A site that mixes exposed hydrophobic side chains with charged and polar groups asks a binder to bury the former without leaving the latter unpaired. Here that surface is formed by helices and the C-terminal tail of a DUF2007 domain-containing protein from Cytophagales, and the binder is an antibody Fv. All structures and outcomes are computed predictions, not experimental measurements.

Target sequence: MENWIKIFEDASPVRAEIVKGVLESHGIGAVILDRKESAYKIHGYCEVMVQKENSSIATKIIQDEVTF

Starting Fv, numbered sequentially along each chain: VH: EVQLVQSGAEVKKPGESLKISCKGSGYSSTSFLVGWVRQMPGKGLEWMGMIVIYTSFARYSPSFQGQVTISADKSITTAYLQWSSLKASDTAMYYCARINLKHLGVPFSPWGQGTLVTVSS VL: DIVMTQTPLSSPVTLGQPASISCRSSQSLVNSNGYNYLSWLQQRPGQPPRLLIYKGSDRFSGVPDRFSGSGAGTDFTLKISRVEAEDVGVYYCMQSNVDEATFGGGTKVEIK

Predicted structure:
Amino acid sequence: MENWIKIFEDASPVRAEIVKGVLESHGIGAVILDRKESAYKIHGYCEVMVQKENSSIATKIIQDEVTF
Amino acid sequence: EVQLVQSGAEVKKPGESLKISCKGSGYSSTSFLVGWVRQMPGKGLEWMGMIVIYTSFARYSPSFQGQVTISADKSITTAYLQWSSLKASDTAMYYCARINLKHLGVPFSPWGQGTLVTVSS
Amino acid sequence: DIVMTQTPLSSPVTLGQPASISCRSSQSLVNSNGYNYLSWLQQRPGQPPRLLIYKGSDRFSGVPDRFSGSGAGTDFTLKISRVEAEDVGVYYCMQSNVDEATFGGGTKVEIK
Repeated sequence: MENWIKIFEDASPVRAEIVKGVLESHGIGAVILDRKESAYKIHGYCEVMVQKENSSIATKIIQDEVTF
Repeated sequence: EVQLVQSGAEVKKPGESLKISCKGSGYSSTSFLVGWVRQMPGKGLEWMGMIVIYTSFARYSPSFQGQVTISADKSITTAYLQWSSLKASDTAMYYCARINLKHLGVPFSPWGQGTLVTVSS
Repeated sequence: DIVMTQTPLSSPVTLGQPASISCRSSQSLVNSNGYNYLSWLQQRPGQPPRLLIYKGSDRFSGVPDRFSGSGAGTDFTLKISRVEAEDVGVYYCMQSNVDEATFGGGTKVEIK
């Protein structure tokens, strides 16, 4: 969707799912995108996306509640 | 206080199905990650896999991929471990454990009390 | 898989004396954030495991200060400064640096 913005990325699908679960527990919809390799990465990685209007609150929730 | 309570001991025959549970209580909020660990009689701990309760995303150790199913019911904060066809070699103690994401990467606390599964003809 | 090797397999100890348990990993347990993702668990006879130490050296809430963890990278140590009767059991190291956790083989601590 055009109004979705990345708020987290990690090589681990498990860590991306953890972030998604935390956001959803606060009522924030989140989607994980599995990305192809970049110019400097040969492995895929996962991006956690939220709707733009939720980006500030989602970022704060991640900062406050998610630690790896 | 967060607690994990597992379903009771099971005595089964080879070929039977089984679903055991791990229910969380005392939770205040946030995402829950539950792991399953096998301990065969007289042996050490083996990682089986994990599930993110809120999303039902499960990940399996290669040794257990295709051998068991890990699932969740977030409405009752419960994780499940399931076999479609038990073998005698599945005789073991099965533990669940929670990872608390709220505090800097504290893994596997608390643990459930264990579910003893005995499979014999 | 990251292989975790514990030594010794058995550690008989006189009450009040120290015990030391070693854990070695086949790969570094330091993540890009600088933390060592190594934990120590205790399993008393007939009980589920419980967390003692995480991130190599951080003592979990309620764990007595006679338990200490040290080390980094691939080599880690759990020490019990003065073994008490309730310390009898099996101790495991565990890595969670990658999505698939693995356990060491365990070290049995017993009173001689």

Initially, heavy-chain CDR-H1 and CDR-H2 cover the target helix running from P13 to S25, while CDR-H3 and light-chain CDR-L1 reach the tail at T67 and F68. Each variant is made from, and compared with, the best design so far, called the baseline.

The first variant combines heavy-chain S to A at position 31 and H to N at position 103 with light-chain N to Q at position 31 and V to A at position 98. It ranks better and becomes the baseline. Heavy-chain A31 meets target V22 without serine's hydroxyl, and the longer light-chain Q31 hydrogen-bonds to target R15. Either could help, while the other edited residues make no lasting contact.

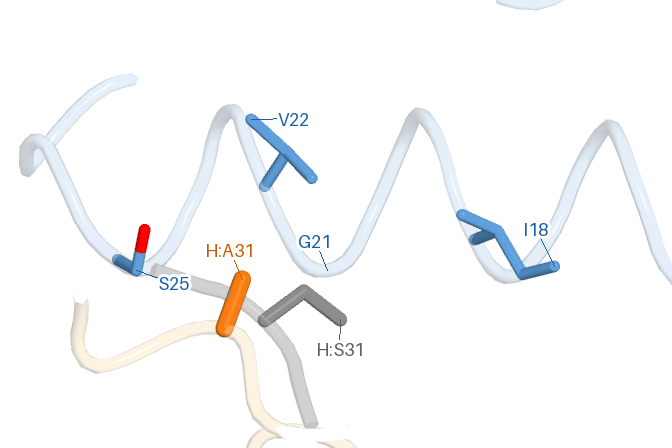
Heavy-chain S to A at position 31 near target V22, with the old side chain gray, the new orange and the target blue. Here and below, any dashes link polar atoms that lie close in one sampled model; the discussion ignores those that don't recur across predictions.

With heavy-chain T to R at position 30 and Y to I at position 54, plus light-chain Q to D at position 31 and Y to L at position 37, the design ranks far worse. The replaced residues hydrogen-bond to target S25, the E24 backbone, R15 and the F68 backbone, respectively. No reliable pose emerges to show which change matters.

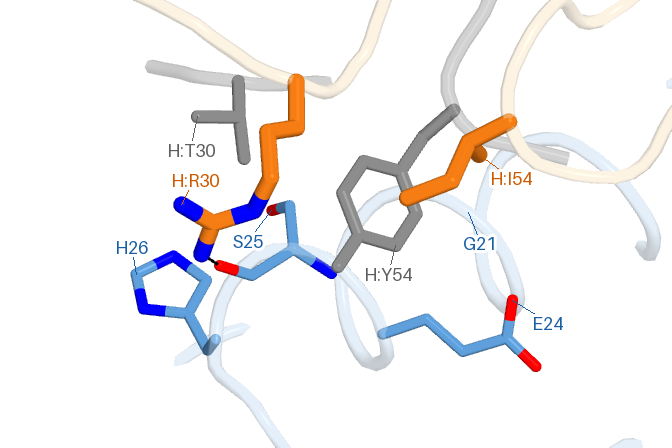
The edits to heavy-chain R30 and I54 near target E24 and S25.

Heavy-chain V to T at position 52 and R to G at position 59 are together predicted to be severely damaging. The original CDR-H2 residues rest against target I18 and V14. Adding a hydroxyl and removing a long side chain plausibly weakens this hydrophobic cover, although the variant cannot be placed with confidence.

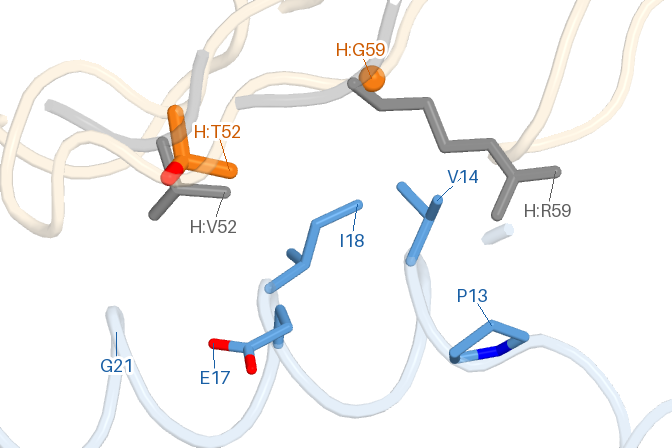
The edits to heavy-chain T52 and G59 near target V14 and I18.

Another variant joins heavy-chain Y to T at position 54, F to M at position 57 and G to P at position 105 with light-chain Y to I at position 37. The modelled interface deteriorates sharply, leaving no dependable pose. Aromatic residues that meet the target's helix and F68 disappear, and proline may distort the backbone that hydrogen-bonds to target T67.

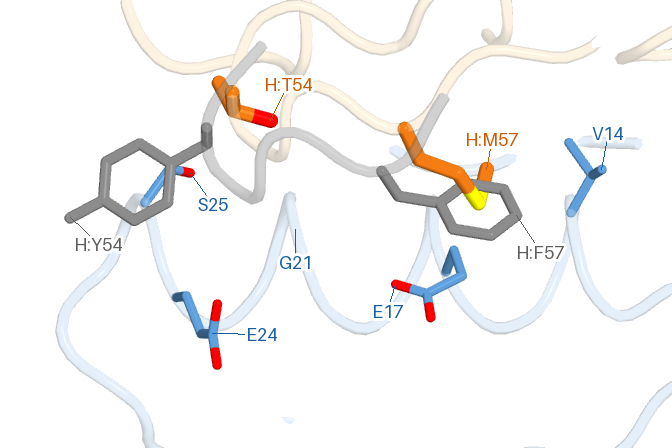
The edits to heavy-chain T54 and M57 near target V14, E17 and E24.

Heavy-chain Y to I at position 54 with G to A at position 105 is predicted to be tolerated, ranking about level, and the baseline stays. I54 lies against target G21, E24 and S25 but lacks tyrosine's hydrogen bond. Heavy-chain positions 101 and 105 lose backbone bonds to target T67, perhaps offset by new bonds from heavy-chain K102 to T67 and heavy-chain T55 to target E17.

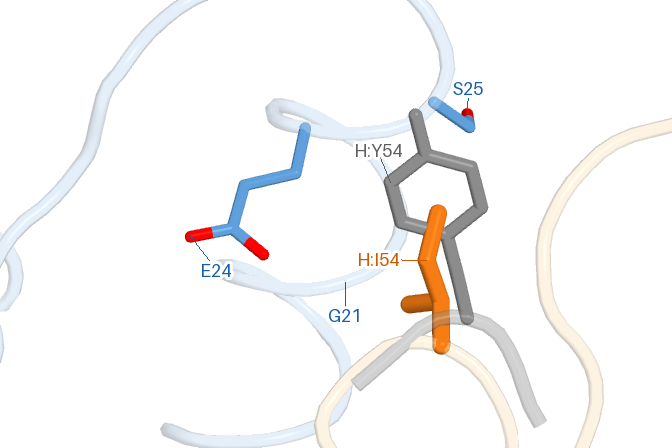
Heavy-chain Y to I at position 54 near target G21, E24 and S25.

A variant carrying heavy-chain A to H at position 31 and light-chain Q to E at position 31 is predicted to bind more weakly. The bulkier histidine contacts target I18 instead of V22. Glutamate might be expected to pair with target R15, yet it loses glutamine's hydrogen bond and finds no stable partner.

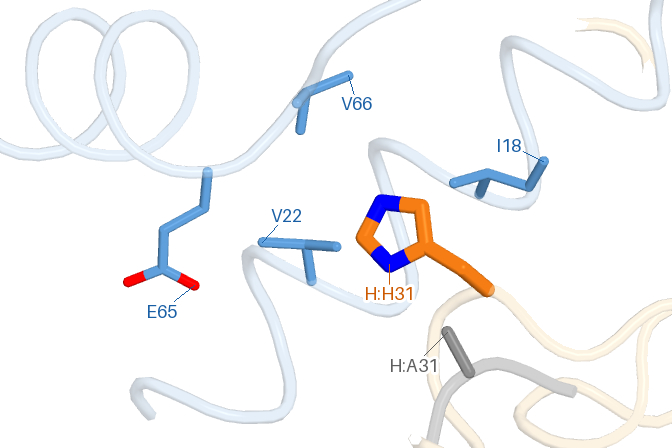
Heavy-chain A to H at position 31 near target I18 and V22, with the old binder overlaid on the new pose.

Heavy-chain L to G at position 104, made alone, is predicted to be advantageous and is carried forward. This CDR-H3 leucine leans on target T67, which glycine only grazes. The contacts do not explain the gain, though glycine may relieve strain in the loop.

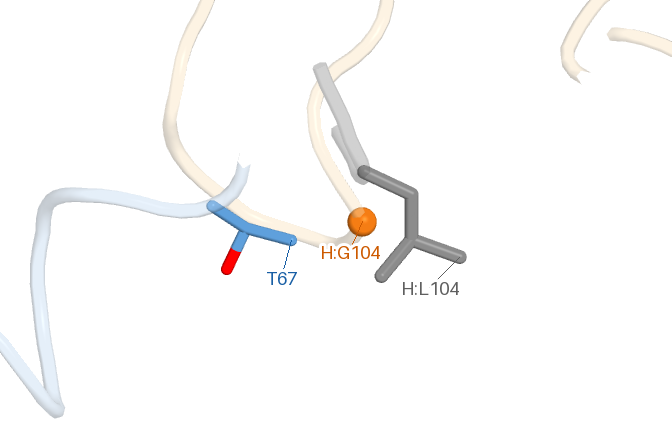
Heavy-chain L to G at position 104 beside target T67.

Combining heavy-chain Y to I at position 54, F to Y at position 57 and G to A at position 105 with light-chain Y to L at position 37 ranks far worse. Y57 retains target V14 and E17, but the pose shifts. Light-chain L37 misses target F68, and heavy-chain L101 leaves the tail for target V14 and R15, suggesting that the Fv no longer bridges helix and tail well.

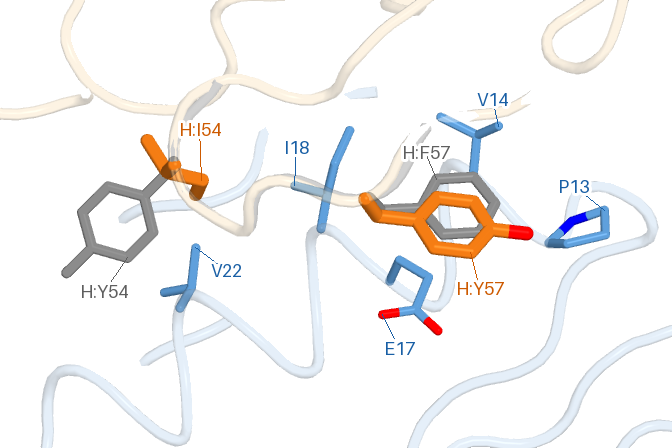
The edits to heavy-chain I54 and Y57 near target V14, E17 and I18, with the old binder overlaid on the new pose.

With light-chain Y to L at position 37 and D to N at position 58, the modelled interface improves, and both edits enter the baseline. L37 keeps a nonpolar contact with target F68 but gives up tyrosine's bond to its backbone, and light-chain Q31 loses its bond to target R15. N58, in CDR-L2, removes a negative charge without engaging the target. That might suit an acidic site, but neither edit can be credited alone.

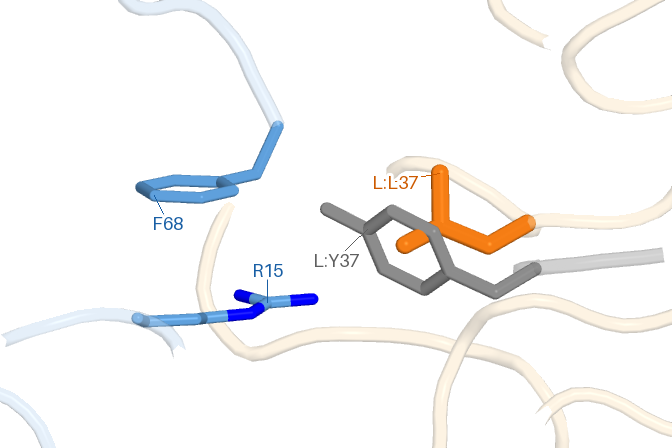
Light-chain Y to L at position 37 near target R15 and F68.

Heavy-chain A to T at position 31 with V to L at position 52 ranks worse. T31 preserves the contact with target V22, whereas L52 only brushes target I18, against which valine sits firmly. The longer side chain may fit less well despite its similar chemistry.

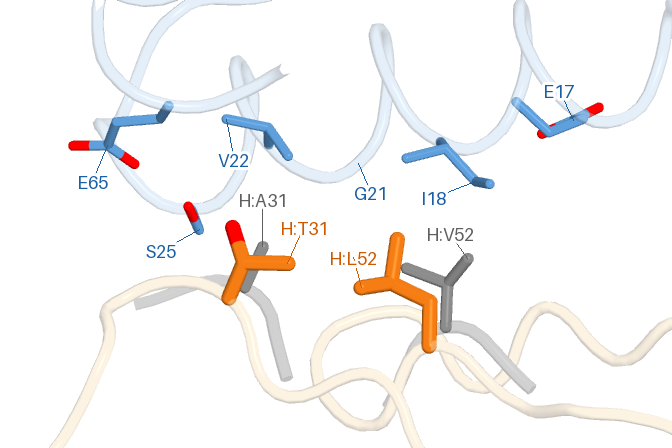
The edits to heavy-chain T31 and L52 near target I18 and V22.

On its own, heavy-chain F to Y at position 57 is predicted to be highly damaging. The ring still covers target V14 and E17 and adds P13, but elsewhere heavy-chain M50, heavy-chain L101 and light-chain L37 lose target I18, V66 and F68, respectively. Accommodating the hydroxyl appears to disturb packing across the interface.

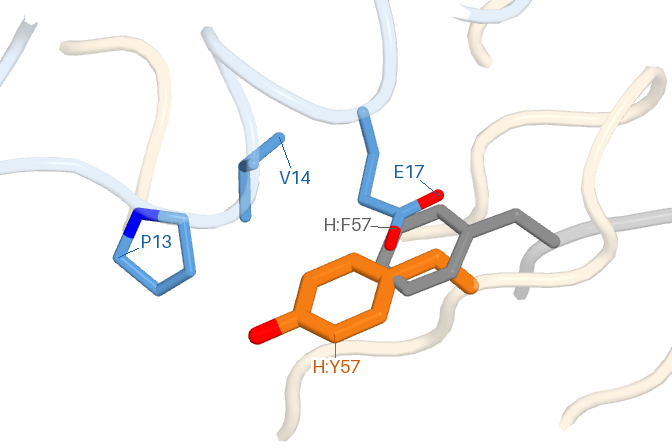
Heavy-chain F to Y at position 57 near target P13, V14 and E17.

Heavy-chain Y to I at position 54 and G to A at position 105, alongside light-chain Q to N at position 31 and L to R at position 37, give much weaker predicted binding. R37 stays against target F68, and N31 bonds to its backbone while light-chain K55 ceases to. A105 remains marginal, and I54 scarcely reaches the target helix, a possible source of the loss.

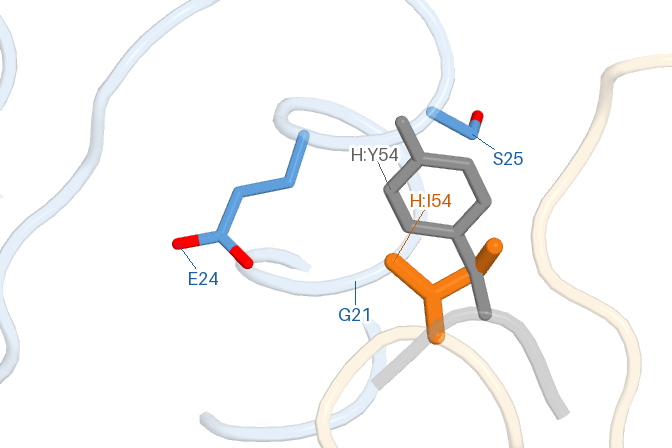
The edit to heavy-chain I54 near target G21, E24 and S25.

In isolation, heavy-chain Y to I at position 54 ranks far worse. Isoleucine keeps target S25 but loses E24, while CDR-H3 contacts rearrange and light-chain K55 releases target F68. Tyrosine's reach probably matters in this baseline, although the earlier tolerance of I54 shows that the cost depends on context.

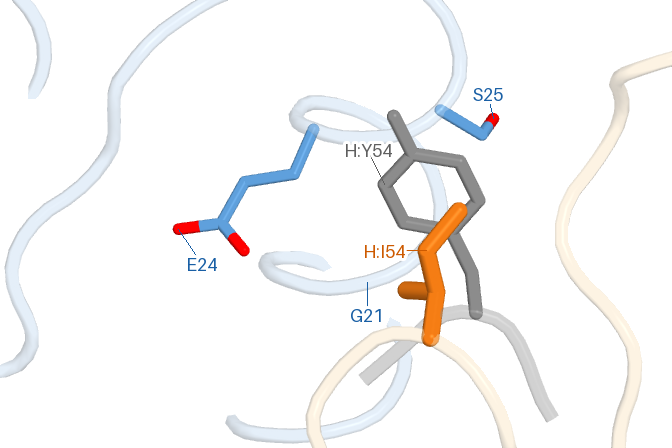
Heavy-chain Y to I at position 54 beside target E24 and S25.

When the heavy chain takes Y to F at position 54, T to N at position 55, F to P at position 57 and G to P at position 104, the modelled interface deteriorates greatly. No trustworthy pose remains. Proline removes the aromatic ring covering target V14 and E17, and may also constrain both edited loops unfavorably.

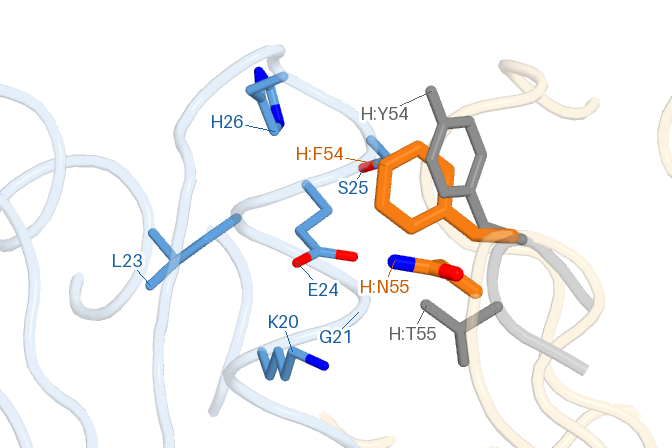
The edits to heavy-chain F54 and N55 near target G21, E24 and S25, with the variant overlaid on the earlier pose.

Pairing heavy-chain F to Y at position 57 with light-chain Q to D at position 31 is predicted to be very damaging. The pose moves, Y57 keeps target E17 but loses V14, and D31 lacks even glutamine's glancing contact with target R15. Since Y57 alone is costly, the aspartate need not be responsible.

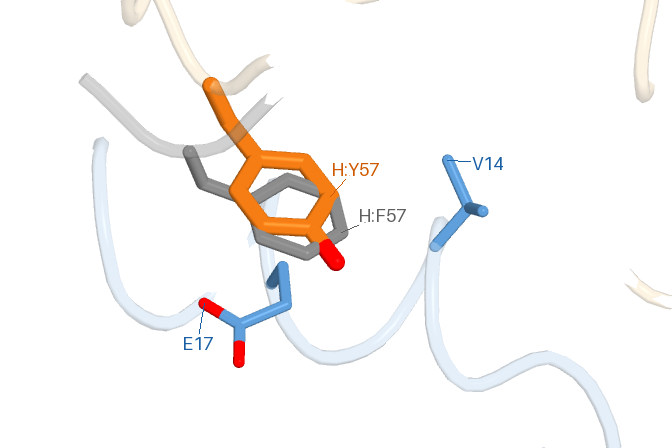
Heavy-chain F to Y at position 57 near target V14 and E17.

A variant with heavy-chain L to F at position 33, V to I at position 52 and L to V at position 101, plus light-chain D to P at position 99, ranks far worse. Its placement is uncertain. Larger side chains may crowd target I18, valine may fall short of target V66 and F68, and proline cannot reproduce aspartate's hydrogen bond to target S12.

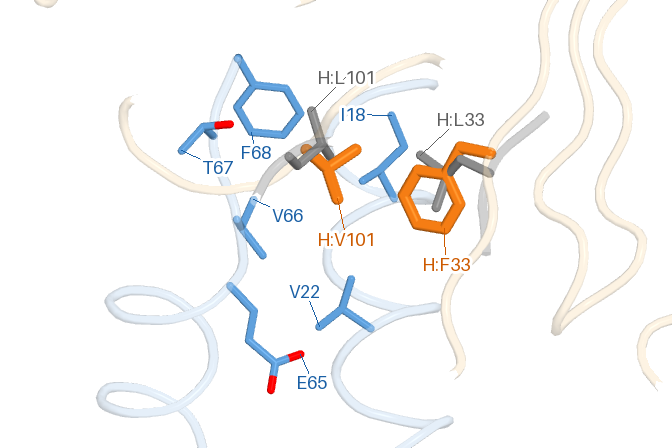
The edits to heavy-chain F33 and V101 near target I18, V66 and F68.

With heavy-chain T to I at position 30 and Y to I at position 54, and light-chain Q to N at position 31 and L to R at position 37, the Fv is predicted to bind much more weakly. I30 settles against target S25, and N31 and R37 engage target F68. These contacts apparently fail to compensate as I54 trades target E24 and S25 for G21 and light-chain K55 loses its hydrogen bond.

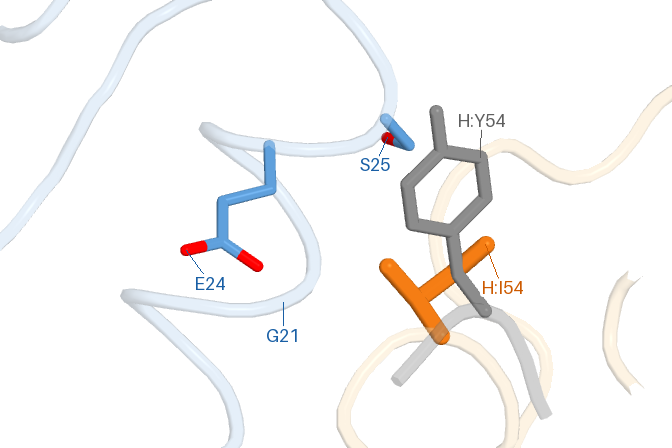
The edit to heavy-chain I54 beside target G21, E24 and S25.

The best design overall therefore carries heavy-chain A31, N103 and G104 with light-chain Q31, L37, N58 and A98. It ranks far better than the start, and its interface is predicted with moderate confidence.

Final sequence: VH: EVQLVQSGAEVKKPGESLKISCKGSGYSSTAFLVGWVRQMPGKGLEWMGMIVIYTSFARYSPSFQGQVTISADKSITTAYLQWSSLKASDTAMYYCARINLKNGGVPFSPWGQGTLVTVSS VL: DIVMTQTPLSSPVTLGQPASISCRSSQSLVQSNGYNLLSWLQQRPGQPPRLLIYKGSNRFSGVPDRFSGSGAGTDFTLKISRVEAEDVGVYYCMQSNADEATFGGGTKVEIK

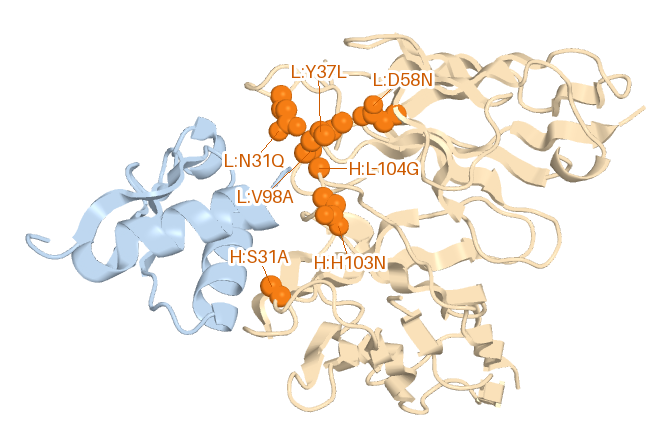
The final complex, with the target pale blue, the binder pale orange and side chains that differ from the start as orange spheres.

The predictions favor a closely fitted, largely nonpolar cover for the target helix. On the heavy chain, this means small A31 against target V22, medium-sized L33, M50 and V52 around target I18, F57 and long R59 over target V14, and aromatic Y54 along target E24 and S25. Light-chain D99 adds a hydrogen bond to target S12. The target's tail is best held by leucines at heavy-chain 101 and light-chain 37, with its backbone bonded by heavy-chain L101 and light-chain K55, and with glycine nearby at heavy-chain 104. The clearest things to avoid in this design are tyrosine at heavy-chain 57 and isoleucine at heavy-chain 54. New loop prolines and extra bulk around target I18 also appear unfavorable, although that evidence comes only from combined edits.